The target is a pilus formation protein N-terminal domain-containing protein from Burkholderiales.

Target sequence: MLAFGAPAGAQVGVRNFPSDALRATMVVVQPPEIRMDGRTMRLSPGARIFGTTNTVVLSASLVGQELTVNFVADGLGHAHQVWILTPAEAAEKRPRAGDQRNWRTSADGAN

Starting nanobody, numbered sequentially along the chain: DVQLQASGGGSVQAGGSLRLSCVASQNISDDYLVGWYRQVPGSQRERVALIAFRLIKYAGSVEGRFTISRDNAKNSIYLQMNNLKPEDSAVYYCRALDEKDYWGQGTQVTVSS

Predicted structure:
């Protein structure tokens, strides 16, 4: 039988995230439809969203919340693994999903 | 870069109303996540209202009293604030998010009891 509750110290650390995970502000609109850094995206059929305690959270329970996340997309561009970050984890600098698309400002050239 | 200019703040008695406006320097389409946030000195910035495509969401403390809207033809985001309470006093910031995260300079709202 597993012990009740992990010690508080075991849940305080910063998780390790895949090196290819991107930072975004996520809003779940209506599963599987989400927004990442303001852009429409979908959760993959097998997507998992991990809360700050590293347990899986149902996407339907998150509708309308603005969440700071790291995520990994699958080959179709759908979010496949998503981690809702603690403040300590959010302090790490990481490339954002939005910064990977330079199509808006490059087209203007007025900057 | 998008520049956001917030206005419409001021002083009002409790129970009163204010309408905040936020004008963007560029076209803001439905692709932008837009919202209003507020902050009192010494506290974290609090989410007040959000439009994310088809979703509109409010903080529980303002639901039923505040209404967020947008007018893409005028590049504007609005917050209608009714039945104001002293605890609504704060600097209110508009936000627009596309690939980059843009914030207005803030507008002060002060509600007297």
């Amino acid at each position: 039988m597993l012990a009740f509750g992990a010690p508080a110290g075991a849940q305080v650390g910063v998780r390790n995230f895949p090196s290819d995970a991107l930072r975004a502000t996520m809003v779940v609109v209506q599963p599987p439809e989400i927004r990442m850094d303001g852009r429409t995206m979908r959760l993959s059929p097998g997507a998992r969203i991990f809360g700050t305690t590293n347990t899986v959270v149902l996407s339907a329970s998150l509708v309308g919340q603005e969440l700071t996340v790291n995520f990994v997309a699958d080959g179709l561009g759908h979010a496949h693994q998503v981690w809702i970050l603690t403040p300590a984890e959010a302090a790490e600098k990481r490339p954002r999903a939005g910064d990977q698309r330079n199509w808006r400002t490059s087209a203007d050239g007025a900057n | 870069d998008v520049q956001l200019q917030a206005s419409g703040g001021g002083s009002v008695q409790a129970g009163g109303s204010l309408r905040l406006s936020c004008v963007a320097s560029q076209n803001i389409s439905d692709d932008y996540l837009v919202g209003w946030y507020r902050q009192v000195p010494g506290s974290q910035r609090e989410r007040v209202a959000l439009i994310a495509f088809r979703l509109i969401k409010y903080a529980g403390s303002v639901e039923g009293r505040f209404t967020i809207s947008r007018d893409n033809a005028k590049n504007s985001i609005y917050l209608q604030m009714n039945n104001l309470k002293p605890e609504d006093s704060a600097v209110y910031y508009c936000r627009a998010l596309d690939e980059k995260d843009y914030w207005g300079q803030g507008t002060q709202v002060t509600v007297s009891s």

Nobody has measured binding here; every structure and outcome is a computed prediction.

Our first trial is L97→D, in the binder's CDR3, where leucine packs against target D37. Once L97→D is introduced, the predicted interaction weakens. The model cannot place the variant confidently, but putting one carboxylate beside another probably causes repulsion. The starting design remains the running best.

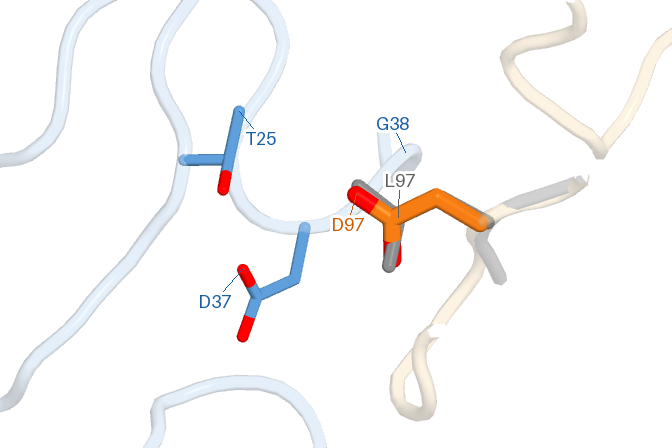
L97→D beside target T25, D37 and G38, with the old side chain gray, the new one orange and target residues blue. Here and below, any dashes link polar atoms that lie close in one sampled model; the text goes by what most predictions agree on, which may be fewer bonds.

Trial two pairs F53→L in CDR2 with D98→N in CDR3. The phenylalanine rests on target R35, while the aspartate only grazes target D37, G38 and R39. Predicted affinity goes down. No reliable arrangement emerges, and we cannot separate the lost ring from the lost charge.

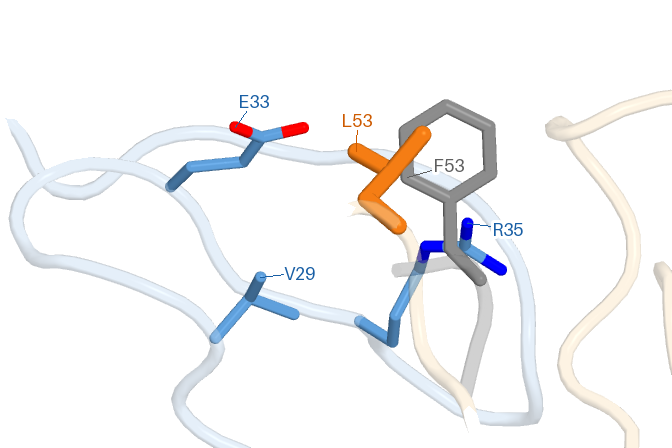
F53→L with target V29, E33 and R35.

Next come D31→E and L97→F. Binder D31, in CDR1, has a backbone hydrogen bond to target R35, and L97 touches target D37. Here's the takeaway: modelled binding deteriorates. Both side chains grow, but with the complex uncertain, we cannot say which is responsible.

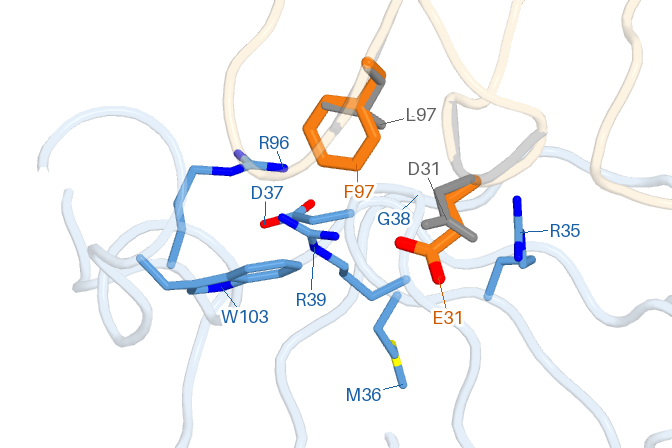
D31→E and L97→F near target R35, D37, G38 and R39.

Trial four revisits those positions, and their contacts with target R35 and D37, using D31→A and L97→I. If you make this pair, expected binding goes down. Again the placement is unreliable. Removing a charge or branching the side chain closer to the backbone could each matter.

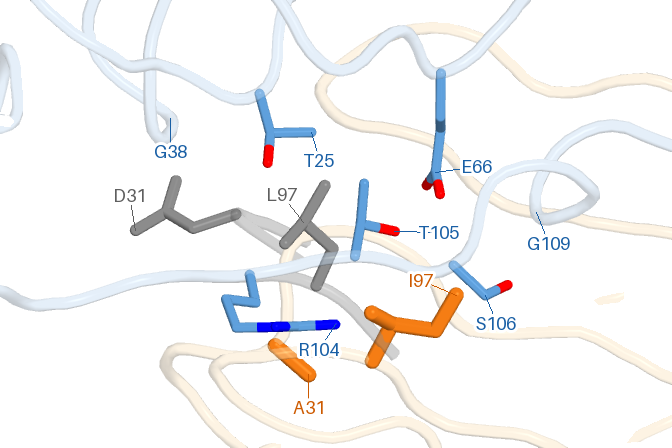
D31→A and L97→I, with target residues including T25, G38 and E66.

Now we combine L97→F with E99→G. The leucine lies against target D37; the glutamate, also in CDR3, forms a salt bridge with target R39 and packs on target G98. Versus the running best, this variant is predicted to be a far stronger binder.

F97 spans target T25 and D37, and G99 makes a backbone hydrogen bond to target R96. Binder L33 gains target V27 and G38. Binder D31 gains packing on target R39 but loses its backbone bond to R35, and binder L55 leaves target G64. Perhaps glycine lets the loop settle while the broad ring covers more surface, outweighing the lost salt bridge. The credit belongs to the pair, and we carry both forward.

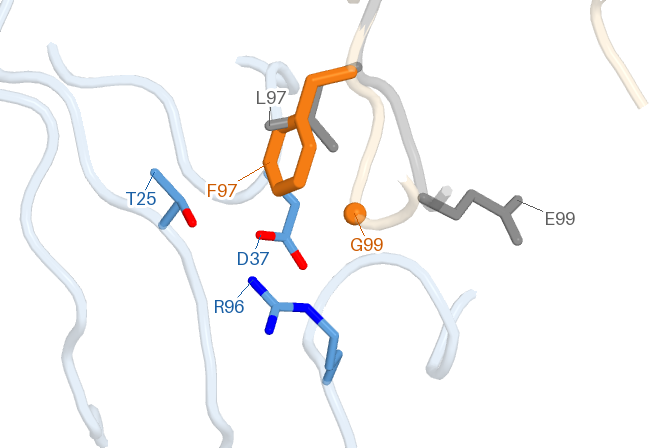
L97→F and E99→G with target T25, D37 and R96.

Trial six makes L50→R and G99→N. Binder L50, in CDR2, now sits against target E66, and G99 bonds to target R96. Once these are introduced, the computed interaction weakens sharply, leaving no trustworthy complex. Arginine might seem to suit a glutamate, but binder R47 and R95 already serve E66. Crowding there, or losing glycine's flexibility, could be the cause.

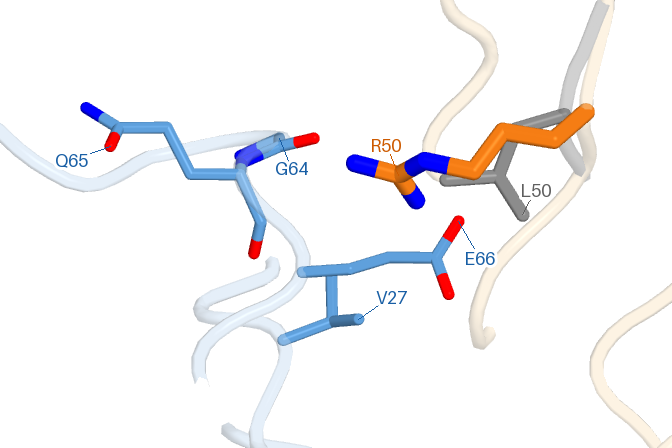
L50→R with target V27, G64, Q65 and E66.

What about G99→I alone, at the residue whose backbone bonds to target R96? Predicted affinity drops steeply. The model finds no convincing placement. Isoleucine is bulky and restricts the backbone, so I infer that this position needs glycine's small size or freedom to turn.

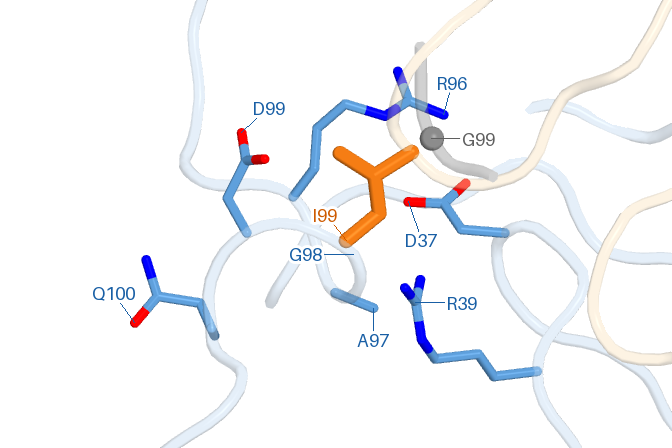
G99→I near target D37, R39, R96 and G98.

Trial eight is S29→D, at a CDR1 serine with no lasting target contact. The takeaway is that modelled binding improves. The aspartate makes no steady contact either, so contacts don't explain this. Extra negative charge on a loop near target R35 and R39 is one possibility. D29 joins the running best.

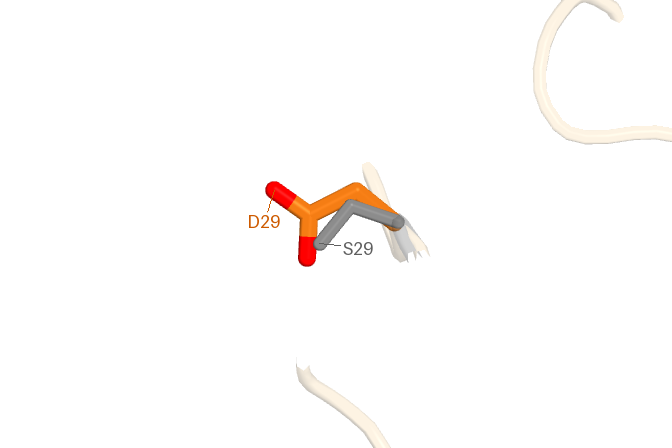
S29→D, with no target residue close enough to draw.

Now we take D31→E by itself. In the running best, this aspartate forms a salt bridge with target R35 and packs against target R39. If you make the substitution, expected binding goes down. Glutamate trades those contacts for a hydrogen bond to target T40. The charge is unchanged, so the extra carbon probably carries it out of position.

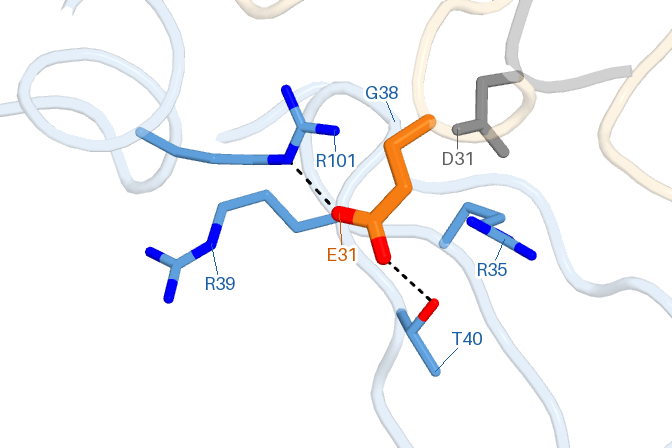
D31→E with target R35, R39 and T40.

Trial ten is K57→L, where a CDR2 lysine leans on target G64. Versus the running best, the variant is predicted to be the weaker binder. Leucine still touches G64, but binder L33 loses target V27. The cost may therefore be indirect, through a shift in how the binder sits.

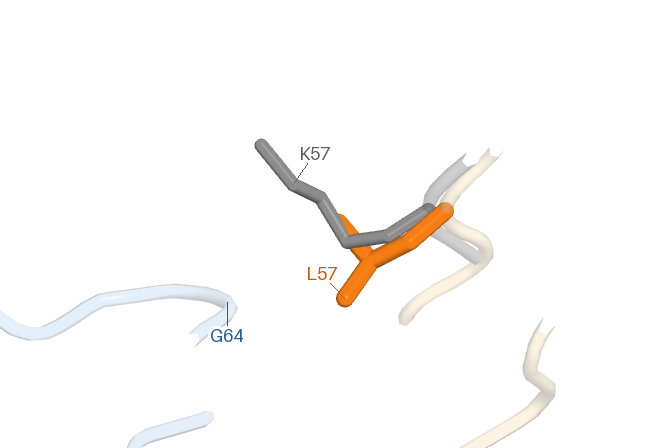
K57→L beside target G64.

Next we pair L33→D with L50→I. Binder L33, in CDR1, packs on target V27 and G38, and L50 on target E66. Once the pair is introduced, the predicted interaction weakens greatly. There is no dependable structure to inspect. Burying a charge against valine is usually costly, though the isoleucine may contribute too.

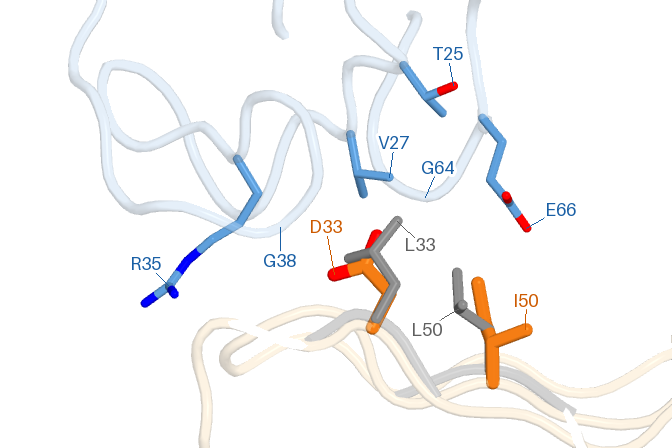
L33→D and L50→I with target V27, G38 and E66.

Trial twelve combines L50→I with F53→W. The leucine contacts target E66, and the phenylalanine lies across target E33 and R35. Predicted affinity falls a long way, and the binder's position becomes uncertain. Tryptophan may be too large, but L50→I, shared with the previous trial, is also a suspect.

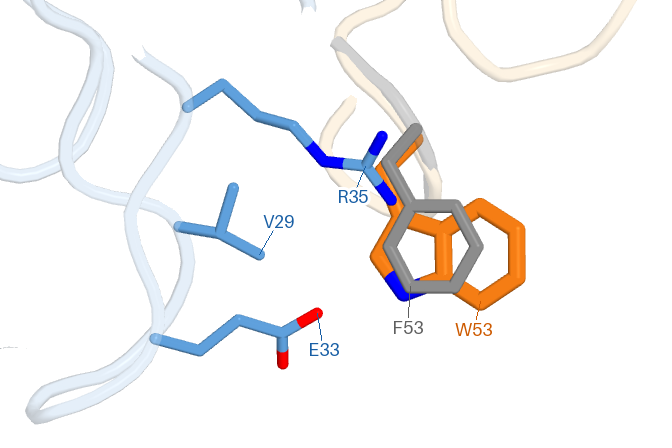
F53→W with target V29, E33 and R35.

We turn to F97→V, replacing the ring that covers target T25 and D37. Here's the takeaway: computed binding deteriorates badly. No confident complex remains. Valine is hydrophobic too, but probably too short to cover that surface. This substitution, made alone, suggests the ring matters in the current loop.

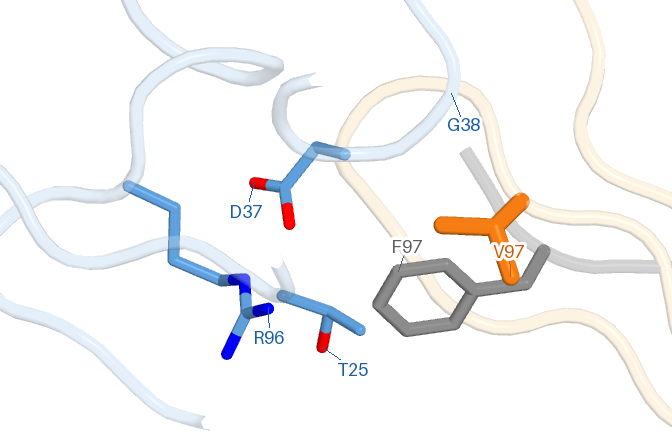
F97→V with target T25, D37, G38 and R96.

Trial fourteen is R95→K, at the CDR3 arginine that forms a salt bridge with target E66. If you make this substitution, expected binding goes far down. The model loses confidence in the placement although the charge is preserved. Arginine's longer reach and its ability to offer paired hydrogen bonds are plausible reasons.

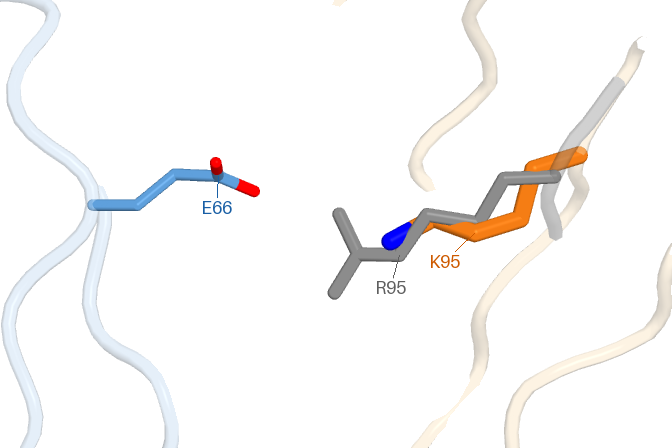
R95→K beside target E66.

Now consider Y32→F and D98→E. The CDR1 tyrosine just brushes target G38, and the aspartate skims target D37 and G98. Versus the running best, this variant is predicted to bind more weakly. F32 has no steady contact, E98 only grazes target D37 and R39, and binder L33 again loses target V27. Either substitution might be disturbing its neighbours.

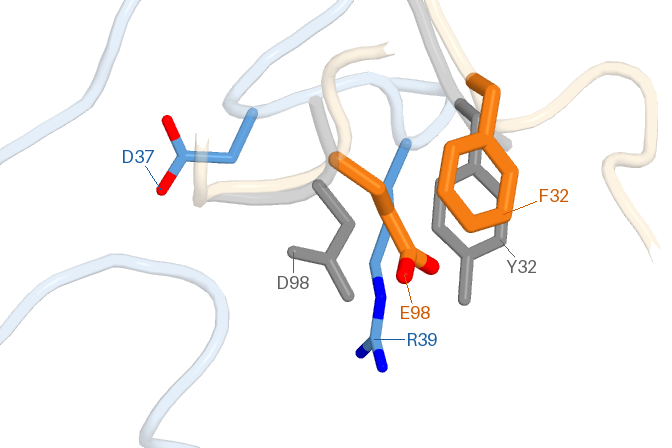
Y32→F and D98→E with target D37 and R39.

Trial sixteen is F53→G, removing the ring that rests on target E33 and R35. Once F53→G is introduced, the modelled interaction strengthens. Glycine hardly touches R35, but binder D30 gains a salt bridge to it and binder L33 now packs against it, while binder K57 loses its packing on target G64. Clearing the space may let CDR1 engage R35, something neither leucine nor tryptophan would be expected to allow. We carry G53 forward.

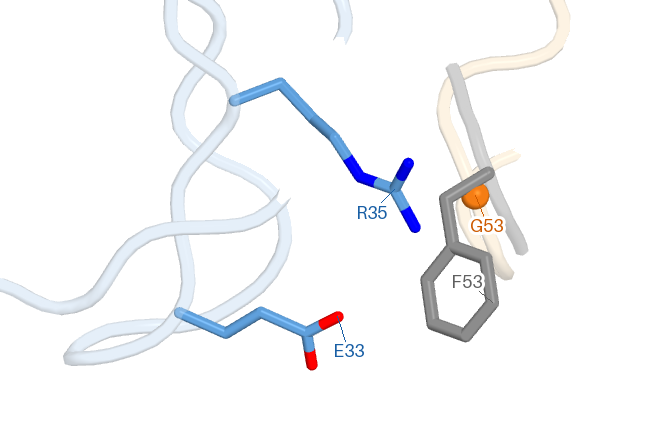
F53→G with target E33 and R35.

Trial seventeen is K57→R, at a lysine that now only brushes target V63. Predicted affinity stays about the same. Arginine lightly touches target V63 and G64, and binder L50 regains packing on target E66. Swapping one long, positive side chain for another probably matters little at this edge, and the running best keeps lysine.

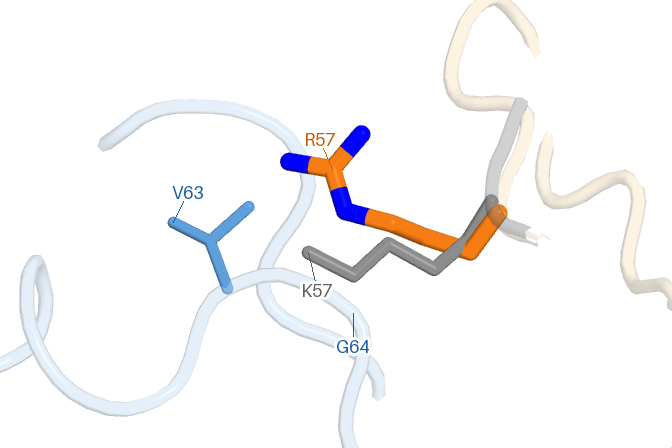
K57→R with target V63 and G64.

The best design overall carries S29→D, F53→G, L97→F and E99→G. It has a confidently modelled interface and is predicted to bind far better than the start.

Its sequence: DVQLQASGGGSVQAGGSLRLSCVASQNIDDDYLVGWYRQVPGSQRERVALIAGRLIKYAGSVEGRFTISRDNAKNSIYLQMNNLKPEDSAVYYCRAFDGKDYWGQGTQVTVSS

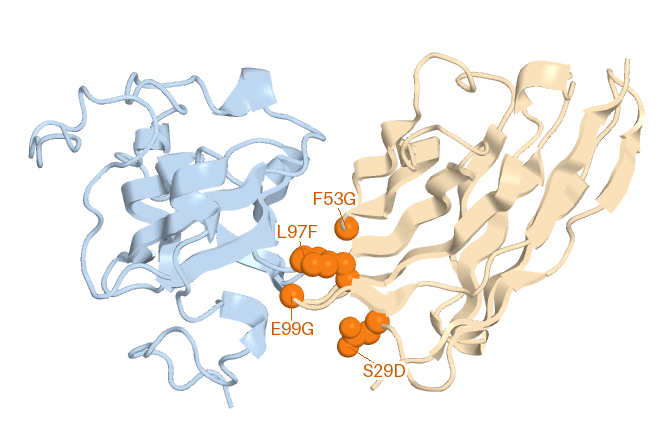
The final complex, with the target pale blue, the binder pale orange and the side chains that differ from the start as orange spheres.

So what does this target want? The predictions favor well-placed charges. Target E66 takes salt bridges from binder R95 and framework R47, plus a hydrogen bond from framework Y37. Target R35 pairs with binder D30 and D31, and target E33 with binder R54. Of these, only binder positions 31 and 95 were varied, and both favor the original side chain even over one of the same charge. Aspartate is also favored at binder 29, for reasons the contacts leave open.

Alongside the charges, the predictions favor hydrophobic packing: binder L33 and A52 on target V27, binder L55 on target V29, and an aromatic ring at binder 97 over target T25 and D37. They favor glycine at binder 53, apparently to make room around target R35, and at binder 99, whose backbone bonds to target R96.

Within the binder, they argue against aspartate or valine at 97, bulk at 53 or 99, and leucine at 57, where lysine and arginine both serve. Keeping leucine at 33 and 50 looks prudent, though those positions were only ever changed in pairs of substitutions.